Researcher: A glutamine on one strand of the target has several nanobody residues gathered around it. The target is a peptidase A2 domain-containing protein from the Terrabacteria group.

Target sequence: MPRLPLTLILGDQSVEVIGLLDTGAAVSVLPYPVGLALGAVWEEQTKVVPLVGSLGQFEARALVVLASHPQITPNEAVRLVFAWTQLETAPIIFGQMNFFLEFDVCFYRSQSMFDVRLKDGG

Starting nanobody: EVQLVESGGGLVQAGGSLGLSCSASGLTLSSYDTGWYRQAPGKQREFVARITKDGRTSYADTVKGRFTISRDNAKNTVYLQMNSLKPEDTAVYYCSSYNIENEFYWGQGTLVTVSS

Folding the sequences together gives this model.
Amino acid sequence: MPRLPLTLILGDQSVEVIGLLDTGAAVSVLPYPVGLALGAVWEEQTKVVPLVGSLGQFEARALVVLASHPQITPNEAVRLVFAWTQLETAPIIFGQMNFFLEFDVCFYRSQSMFDVRLKDGG
Amino acid sequence: EVQLVESGGGLVQAGGSLGLSCSASGLTLSSYDTGWYRQAPGKQREFVARITKDGRTSYADTVKGRFTISRDNAKNTVYLQMNSLKPEDTAVYYCSSYNIENEFYWGQGTLVTVSS
């Protein structure tokens, strides 16, 4: 599964992560310790996000962060919304809401490569 | 086996100072971002301070100017110097190391009690 490094930013904290590009995931997922490292406070996030499968056994709340990449977003950071889960071992997933709404991704499976571009807002 | 071991917690009067240490084995702290978090009774853990693998530091607003994080690579140890302590700083303090591969490790915690 393709993996993409991003810098996540919340307030004056930033954390470098590698997430899985998962076109089958309805939402993006962020594990509990990463939100803590960004300085997020669990009690301040009020919008519950239901998750399915094994992740559905843990509460998740919406967390809005900025994301940047020196090649993909050279001019400005992009807002991403994650389901911030209390599962400490959850994978970092970039999913349909909202990573693939903000970015175009082309997969070159015969070459084991992929390309990511910020969508033009027009 | 990765282990993070906090030490230095205890009882201190308001306005006092206390130094915490986090010693690591099974990993090299200079290859990880390392932080201090705290958990007061009835609350979730919250961020206190971080030092990146490159040595950059950052702090929660509630501790800026009072707390200083540092790292000694030769001792594989991260420190938190806490000055001008307040009763609201009372918590269990946890050391945590993480990297871009989403490997997160926690220590067992050390209790800091600040009395008025």

Modeller: That is target Q13, which meets binder F47, R50, S58 and Y59. The binder's CDR3 reaches target R3, E16 to I18, P33, V34, A37 and I92, while its framework lies against the stretch from Y32 to E43. Numbering is sequential along each chain, not an antibody scheme. All structures and outcomes here are computed, not measured.

Researcher: Is the mutant with Y to F at position 59 and Y to I at position 98 an improvement or a regression over the start?

Modeller: Neither; it is predicted to perform on par, so the start remains the current lead. F59 in CDR2 keeps the backbone hydrogen bond to target Q13, which needs no hydroxyl. In CDR3, Y98 rests on target A37, whereas I98 only grazes V34. Binder R50 loses its bonds to target Q13 and A37, and binder F104 trades target V34 for E88 and T89, perhaps offsetting those losses.

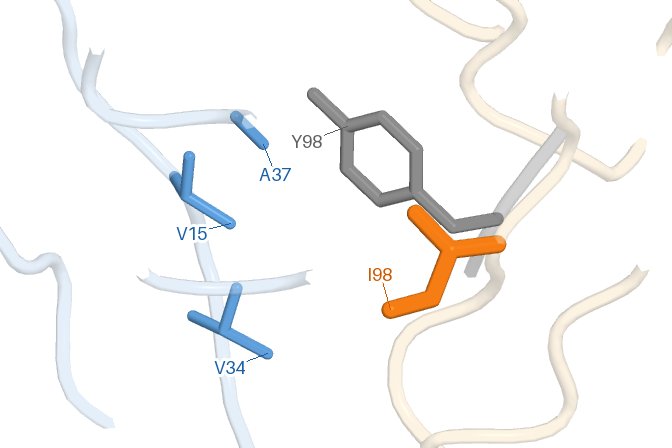
Y to I at position 98, with the old side chain gray, the new one orange, and target V15, V34 and A37 blue. Dashes in these pictures mark polar contacts in a single prediction; the text counts only contacts that most of the models share.

Researcher: Were the binder to carry S to T at position 58 and Y to H at position 98, how would it fare?

Modeller: Likely better, by the prediction, and this becomes the current lead. T58 keeps serine's hydrogen bond to target Q13 and adds a methyl group. The smaller H98 only brushes target V15 and A37, while binder F104 gains packing against A37. Neither substitution can be credited alone.

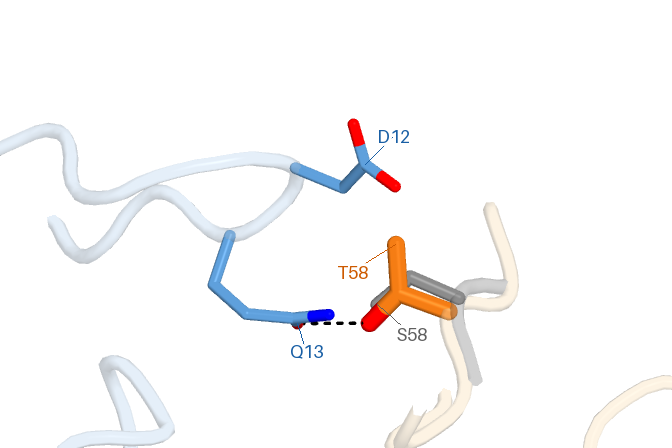
S to T at position 58, beside target D12 and Q13.

Researcher: Quick check on R to L at position 50 with H to I at position 98: gain, loss, or wash?

Modeller: A large predicted loss, with no reliable placement of the binder. R50 in CDR2 hydrogen-bonds to target Q13 and the backbone of S14 and A37, which leucine's side chain cannot do. That is a plausible cause, though the lightly engaged H98 changes too.

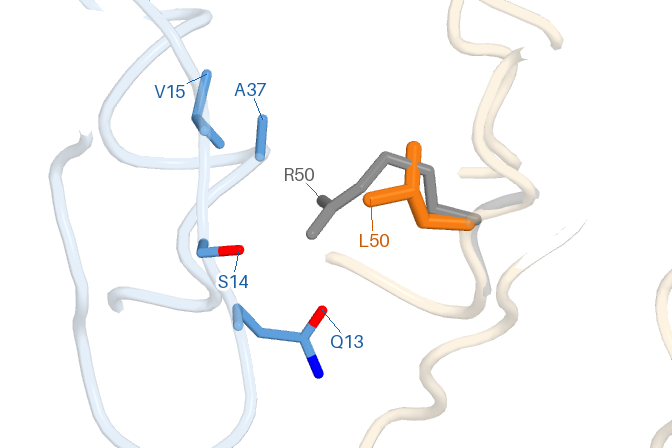
R to L at position 50, laid onto the earlier pose, with target Q13, S14, V15 and A37.

Researcher: Does E to Y at position 101, with N to F at position 102, help or hurt?

Modeller: It hurts badly in the prediction, leaving the pose uncertain. In the current lead's CDR3, E101 forms a salt bridge with target R3, and N102 bonds to the backbone of target I18 while lying against I92. The aromatics remove a charge and an amide and add bulk; either substitution could be responsible.

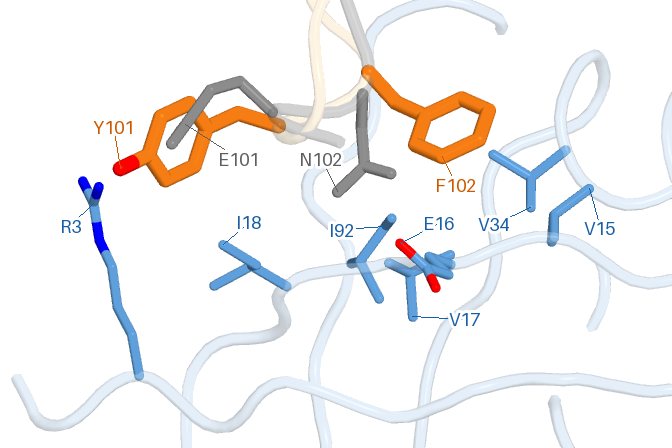
E to Y at position 101 and N to F at position 102, with target residues including R3, I18 and I92.

Researcher: Does E to I at position 101 alone weaken binding?

Modeller: Yes, predicted binding falls sharply, and no trustworthy pose emerges. Isoleucine cannot pair with the positive charge of target R3, which suggests that the salt bridge is an important anchor.

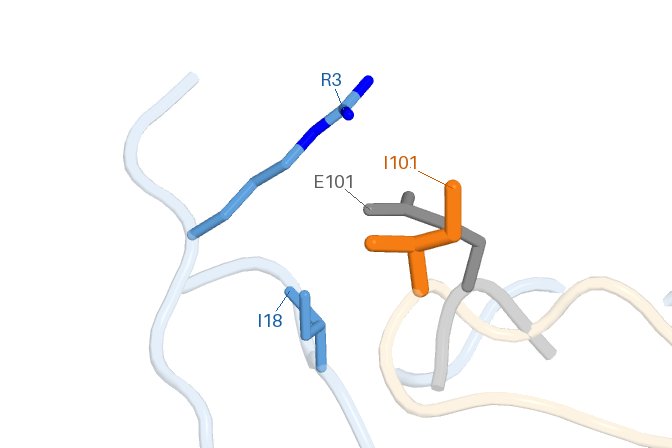
E to I at position 101, near target R3 and I18.

Researcher: Is Y to L at position 59, with H to Y at position 98, an improvement or a regression?

Modeller: A large computed regression, without a dependable pose. In the current lead, Y59 only skims target Q13, and H98 skims V15 and A37, so the contacts don't explain it. The starting design accommodates Y98, which casts suspicion on L59, but this mutant doesn't isolate it.

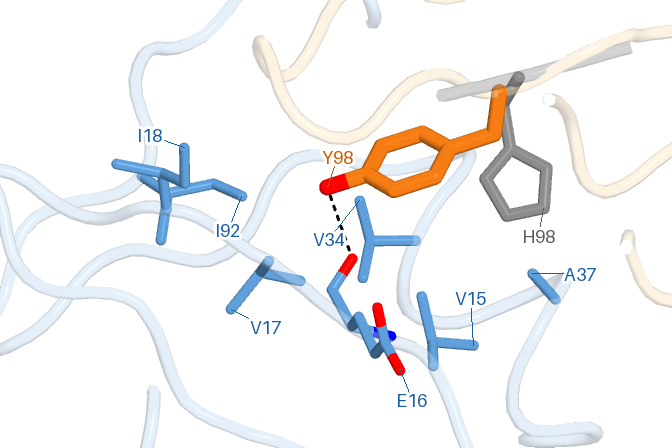
H to Y at position 98, with target residues including V15, V34 and A37.

Researcher: How would the binder fare with R to H at position 50?

Modeller: It is expected to do far worse, and its placement is unresolved. Histidine can form hydrogen bonds, but it is shorter and mostly neutral. It probably cannot span target Q13, S14 and A37 as arginine does.

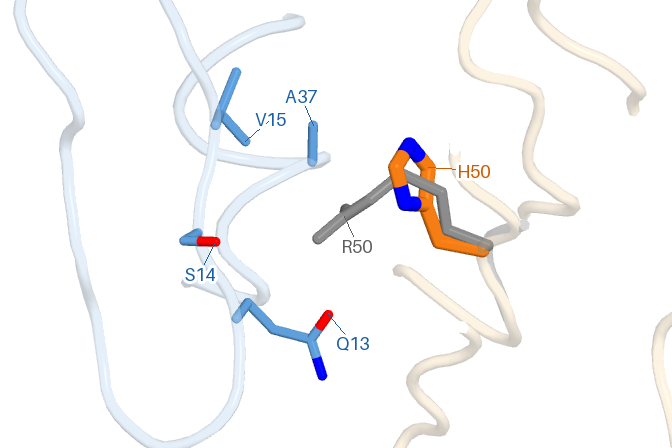
R to H at position 50, superimposed on the earlier pose, with target Q13, S14, V15 and A37.

Researcher: I to D at position 100: gain, loss, or wash?

Modeller: A predicted gain, so D100 joins the current lead. In CDR3, I100 lies against target E16, V17 and I18, with a backbone-to-backbone bond to I18. This mutant's model lacks those contacts and puts D100 near the like charge of E16; binder N102 also loses its bond to target I18. The contacts don't account for the gain. Possibly a polar side chain suits this spot better.

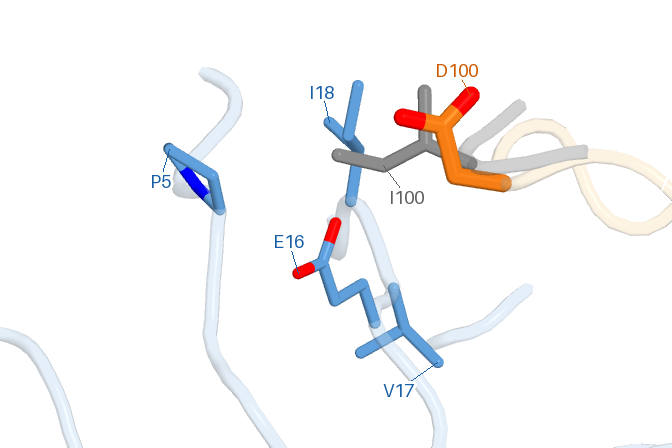
I to D at position 100, with target P5, E16, V17 and I18.

Researcher: Does F to W at position 104 help or hurt?

Modeller: It helps predicted binding and is carried forward. Both rings sit on target P33, V34 and A37, and the larger indole may cover this hydrophobic helical patch more fully. Elsewhere, binder R45 gains a salt bridge with target E88, and binder T58 and D100 gain packing against target Q13 and E16, respectively.

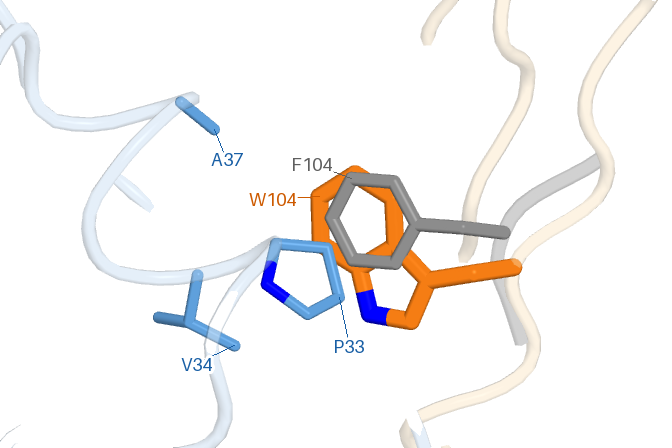
F to W at position 104, against target P33, V34 and A37.

Researcher: Does T to A at position 58 weaken binding?

Modeller: Yes, as modelled, it does. Threonine both hydrogen-bonds to target Q13 and nestles against it, while alanine hardly reaches it. Losing the hydroxyl and some bulk probably explains the decline.

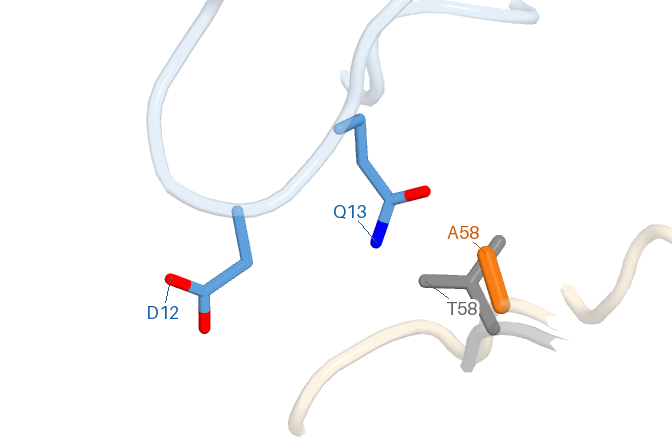
T to A at position 58, beside target D12 and Q13.

Researcher: Is N to K at position 102 an improvement or a regression?

Modeller: A large predicted regression. In the current lead, N102 bonds to the backbone of target A90 and rests on I92; lysine finds no stable partner. Binder T58 loses its packing on target Q13. Binder D100 loses its packing on target E16 and its backbone bond to I18, a bond present again in the current lead. The long, charged chain may unsettle the loop.

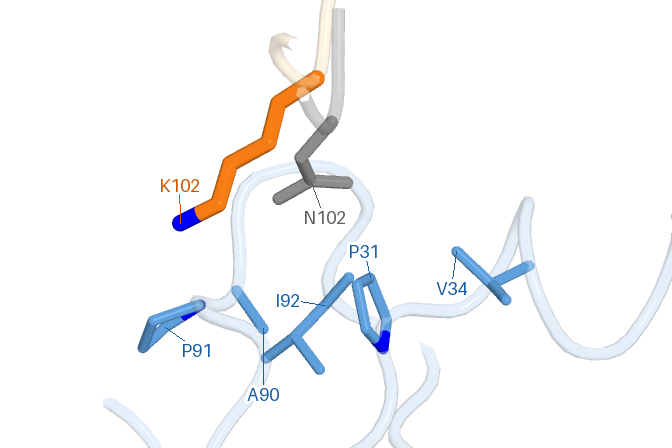
N to K at position 102, with target P31, V34, A90, P91 and I92.

Researcher: Were the binder to carry T to L at position 58, how would it compare?

Modeller: Likely far worse, according to the prediction. Leucine makes only glancing contact with target D12 and Q13, in place of threonine's hydrogen bond and packing. Taken with alanine, this suggests that the position needs a small hydroxyl-bearing residue, and hydrophobic bulk is no substitute.

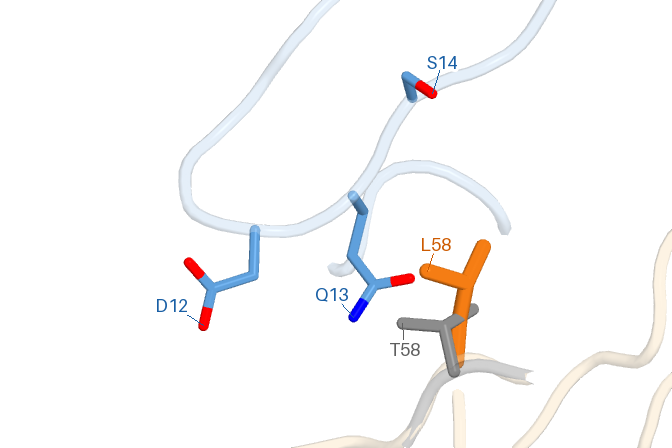
T to L at position 58, near target D12, Q13 and S14.

Researcher: Quick check on R to P at position 50: gain, loss, or wash?

Modeller: A heavy computed loss, with no convincing pose. Proline offers no donors to replace arginine's bonds to target Q13, S14 and A37, and its ring may also distort the binder's strand.

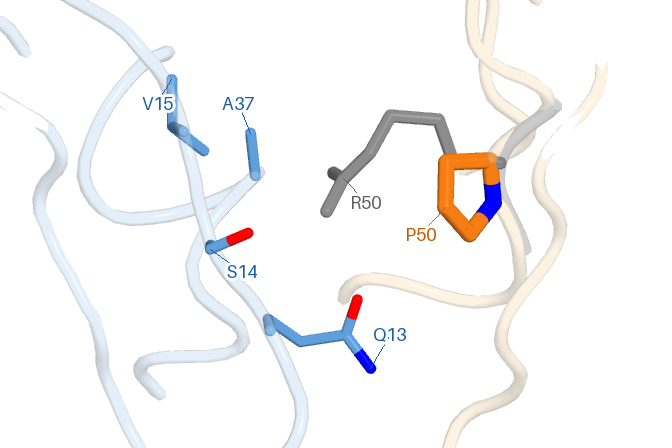
P replacing R at position 50, laid onto the earlier pose, with target Q13, S14, V15 and A37.

Researcher: Does D to K at position 100 help or hurt?

Modeller: Neither, in the prediction, so D100 stays. Lysine keeps the packing on target E16 and I18 and the backbone bond to I18. It removes the like-charge pairing with E16 for no evident benefit, so charge seems to matter little here.

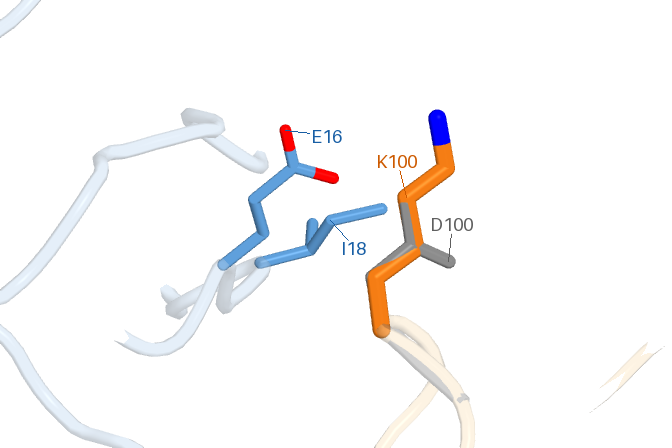
D to K at position 100, beside target E16 and I18.

Researcher: Does D to E at position 100 weaken binding?

Modeller: No, predicted binding looks unaffected, and the current lead stands. Glutamate holds the same packing and backbone bond. Its extra length may let its charge avoid target E16, but that brings no clear advantage.

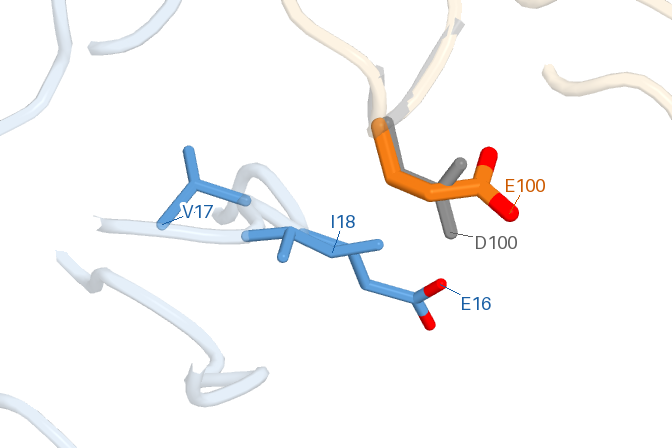
D to E at position 100, with target E16, V17 and I18.

Researcher: Is D to N at position 100 an improvement or a regression?

Modeller: Neither; it is modelled as about equal, and D100 remains. The neutral amide also lies against target E16 and I18 and keeps the backbone bond. Since acidic, basic and neutral residues perform alike, aspartate's advantage over isoleucine more plausibly reflects polarity than charge.

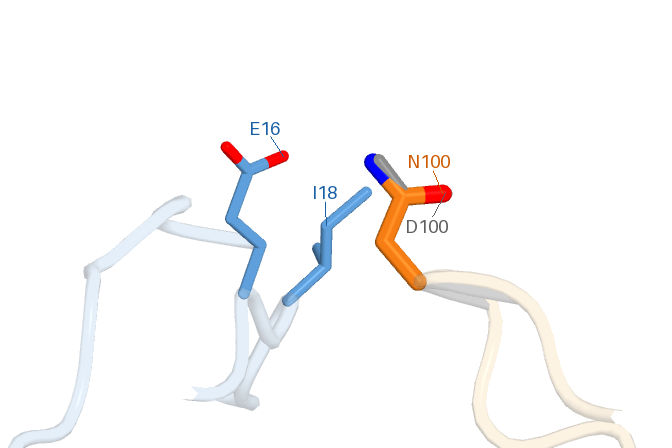
D to N at position 100, next to target E16 and I18.

Researcher: How would the binder fare carrying R to T at position 50?

Modeller: Far worse is the prediction, with no well-defined pose. Threonine has a hydroxyl but is probably too short to link target Q13 and S14 with A37. Like the other replacements here, it lacks arginine's combination of reach and hydrogen-bond donors.

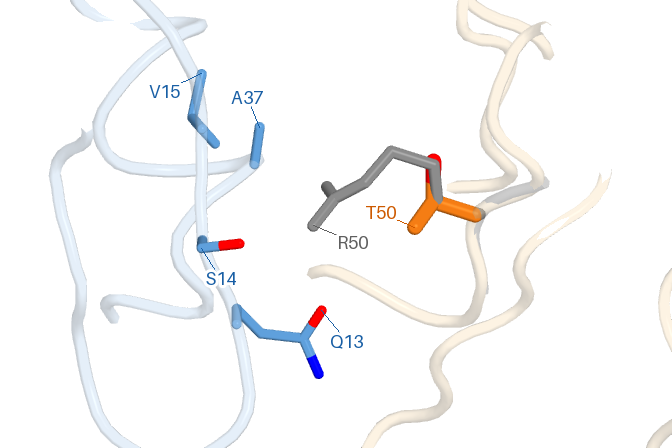
R to T at position 50, overlaid on the earlier pose, with target Q13, S14, V15 and A37.

Researcher: N to A at position 102: gain, loss, or wash?

Modeller: A large predicted loss. Alanine keeps neither the bond to target A90 nor the contact with I92, and binder T58 again loses its packing on target Q13. With both alanine and lysine faring poorly, the missing amide is a likelier cause than crowding alone.

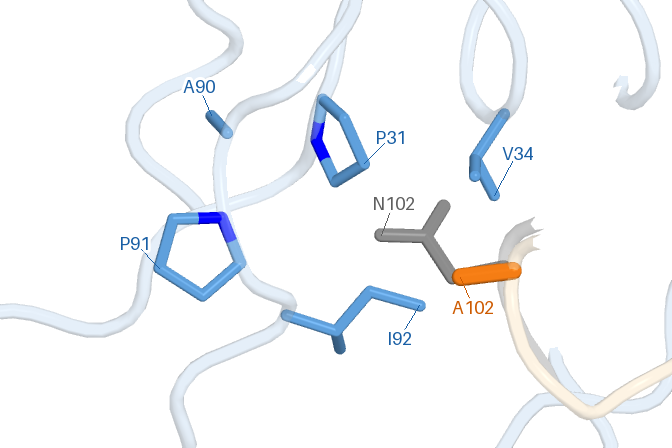
N to A at position 102, with target P31, V34, A90, P91 and I92.

Researcher: Does W to G at position 104 help or hurt?

Modeller: It is predicted to hurt greatly, and the binder cannot be placed with confidence. Glycine leaves nothing to cover target P33, V34 and A37, and its flexibility may loosen CDR3 as well.

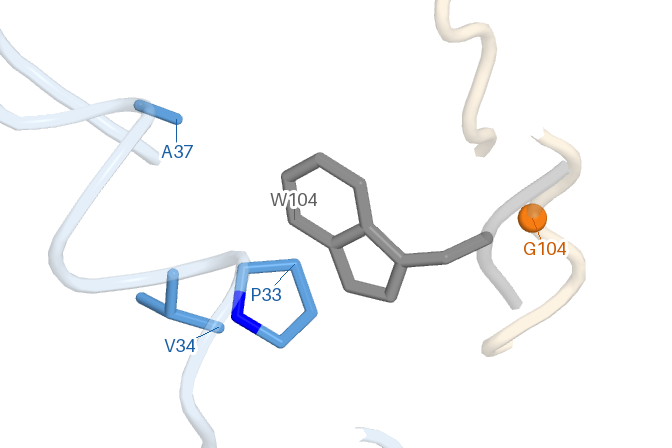
W to G at position 104, laid onto the earlier pose, with target P33, V34 and A37.

Researcher: Which design comes out best overall?

Modeller: The one carrying S to T at position 58, Y to H at position 98, I to D at position 100 and F to W at position 104. It is predicted to be far better than the start, with a confidently modelled interface.

Final nanobody: EVQLVESGGGLVQAGGSLGLSCSASGLTLSSYDTGWYRQAPGKQREFVARITKDGRTTYADTVKGRFTISRDNAKNTVYLQMNSLKPEDTAVYYCSSHNDENEWYWGQGTLVTVSS

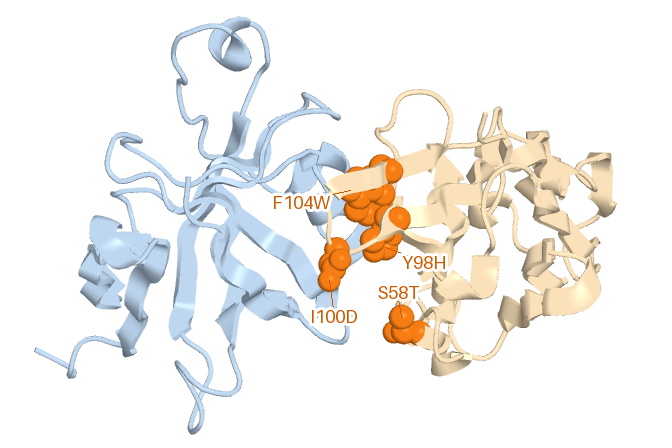
The whole final complex, with the target pale blue, the binder pale orange, and side chains that differ from the start as orange spheres.

Researcher: What does this target want from a binder?

Modeller: The predictions favor specific polar contacts around a hydrophobic patch. In CDR2, that means arginine at 50 to link target Q13, S14 and A37, and a small hydroxyl-bearing residue such as threonine at 58 for Q13. In CDR3, they favor glutamate at 101 for target R3, asparagine at 102 for target A90 and I92, and a large aromatic at 104, preferably tryptophan, over target P33, V34 and A37.

Binder position 100 hydrogen-bonds through its backbone and accepts varied polar side chains. Preferences at 59 and 98 are less certain, because neither changes alone. Binder framework residues Y37, Q44, R45, F47 and K64 also contact the target, but their importance is untested. The predictions argue against shortening R50, putting alanine or leucine at 58, making 101 hydrophobic, replacing the amide at 102, or stripping the ring from 104.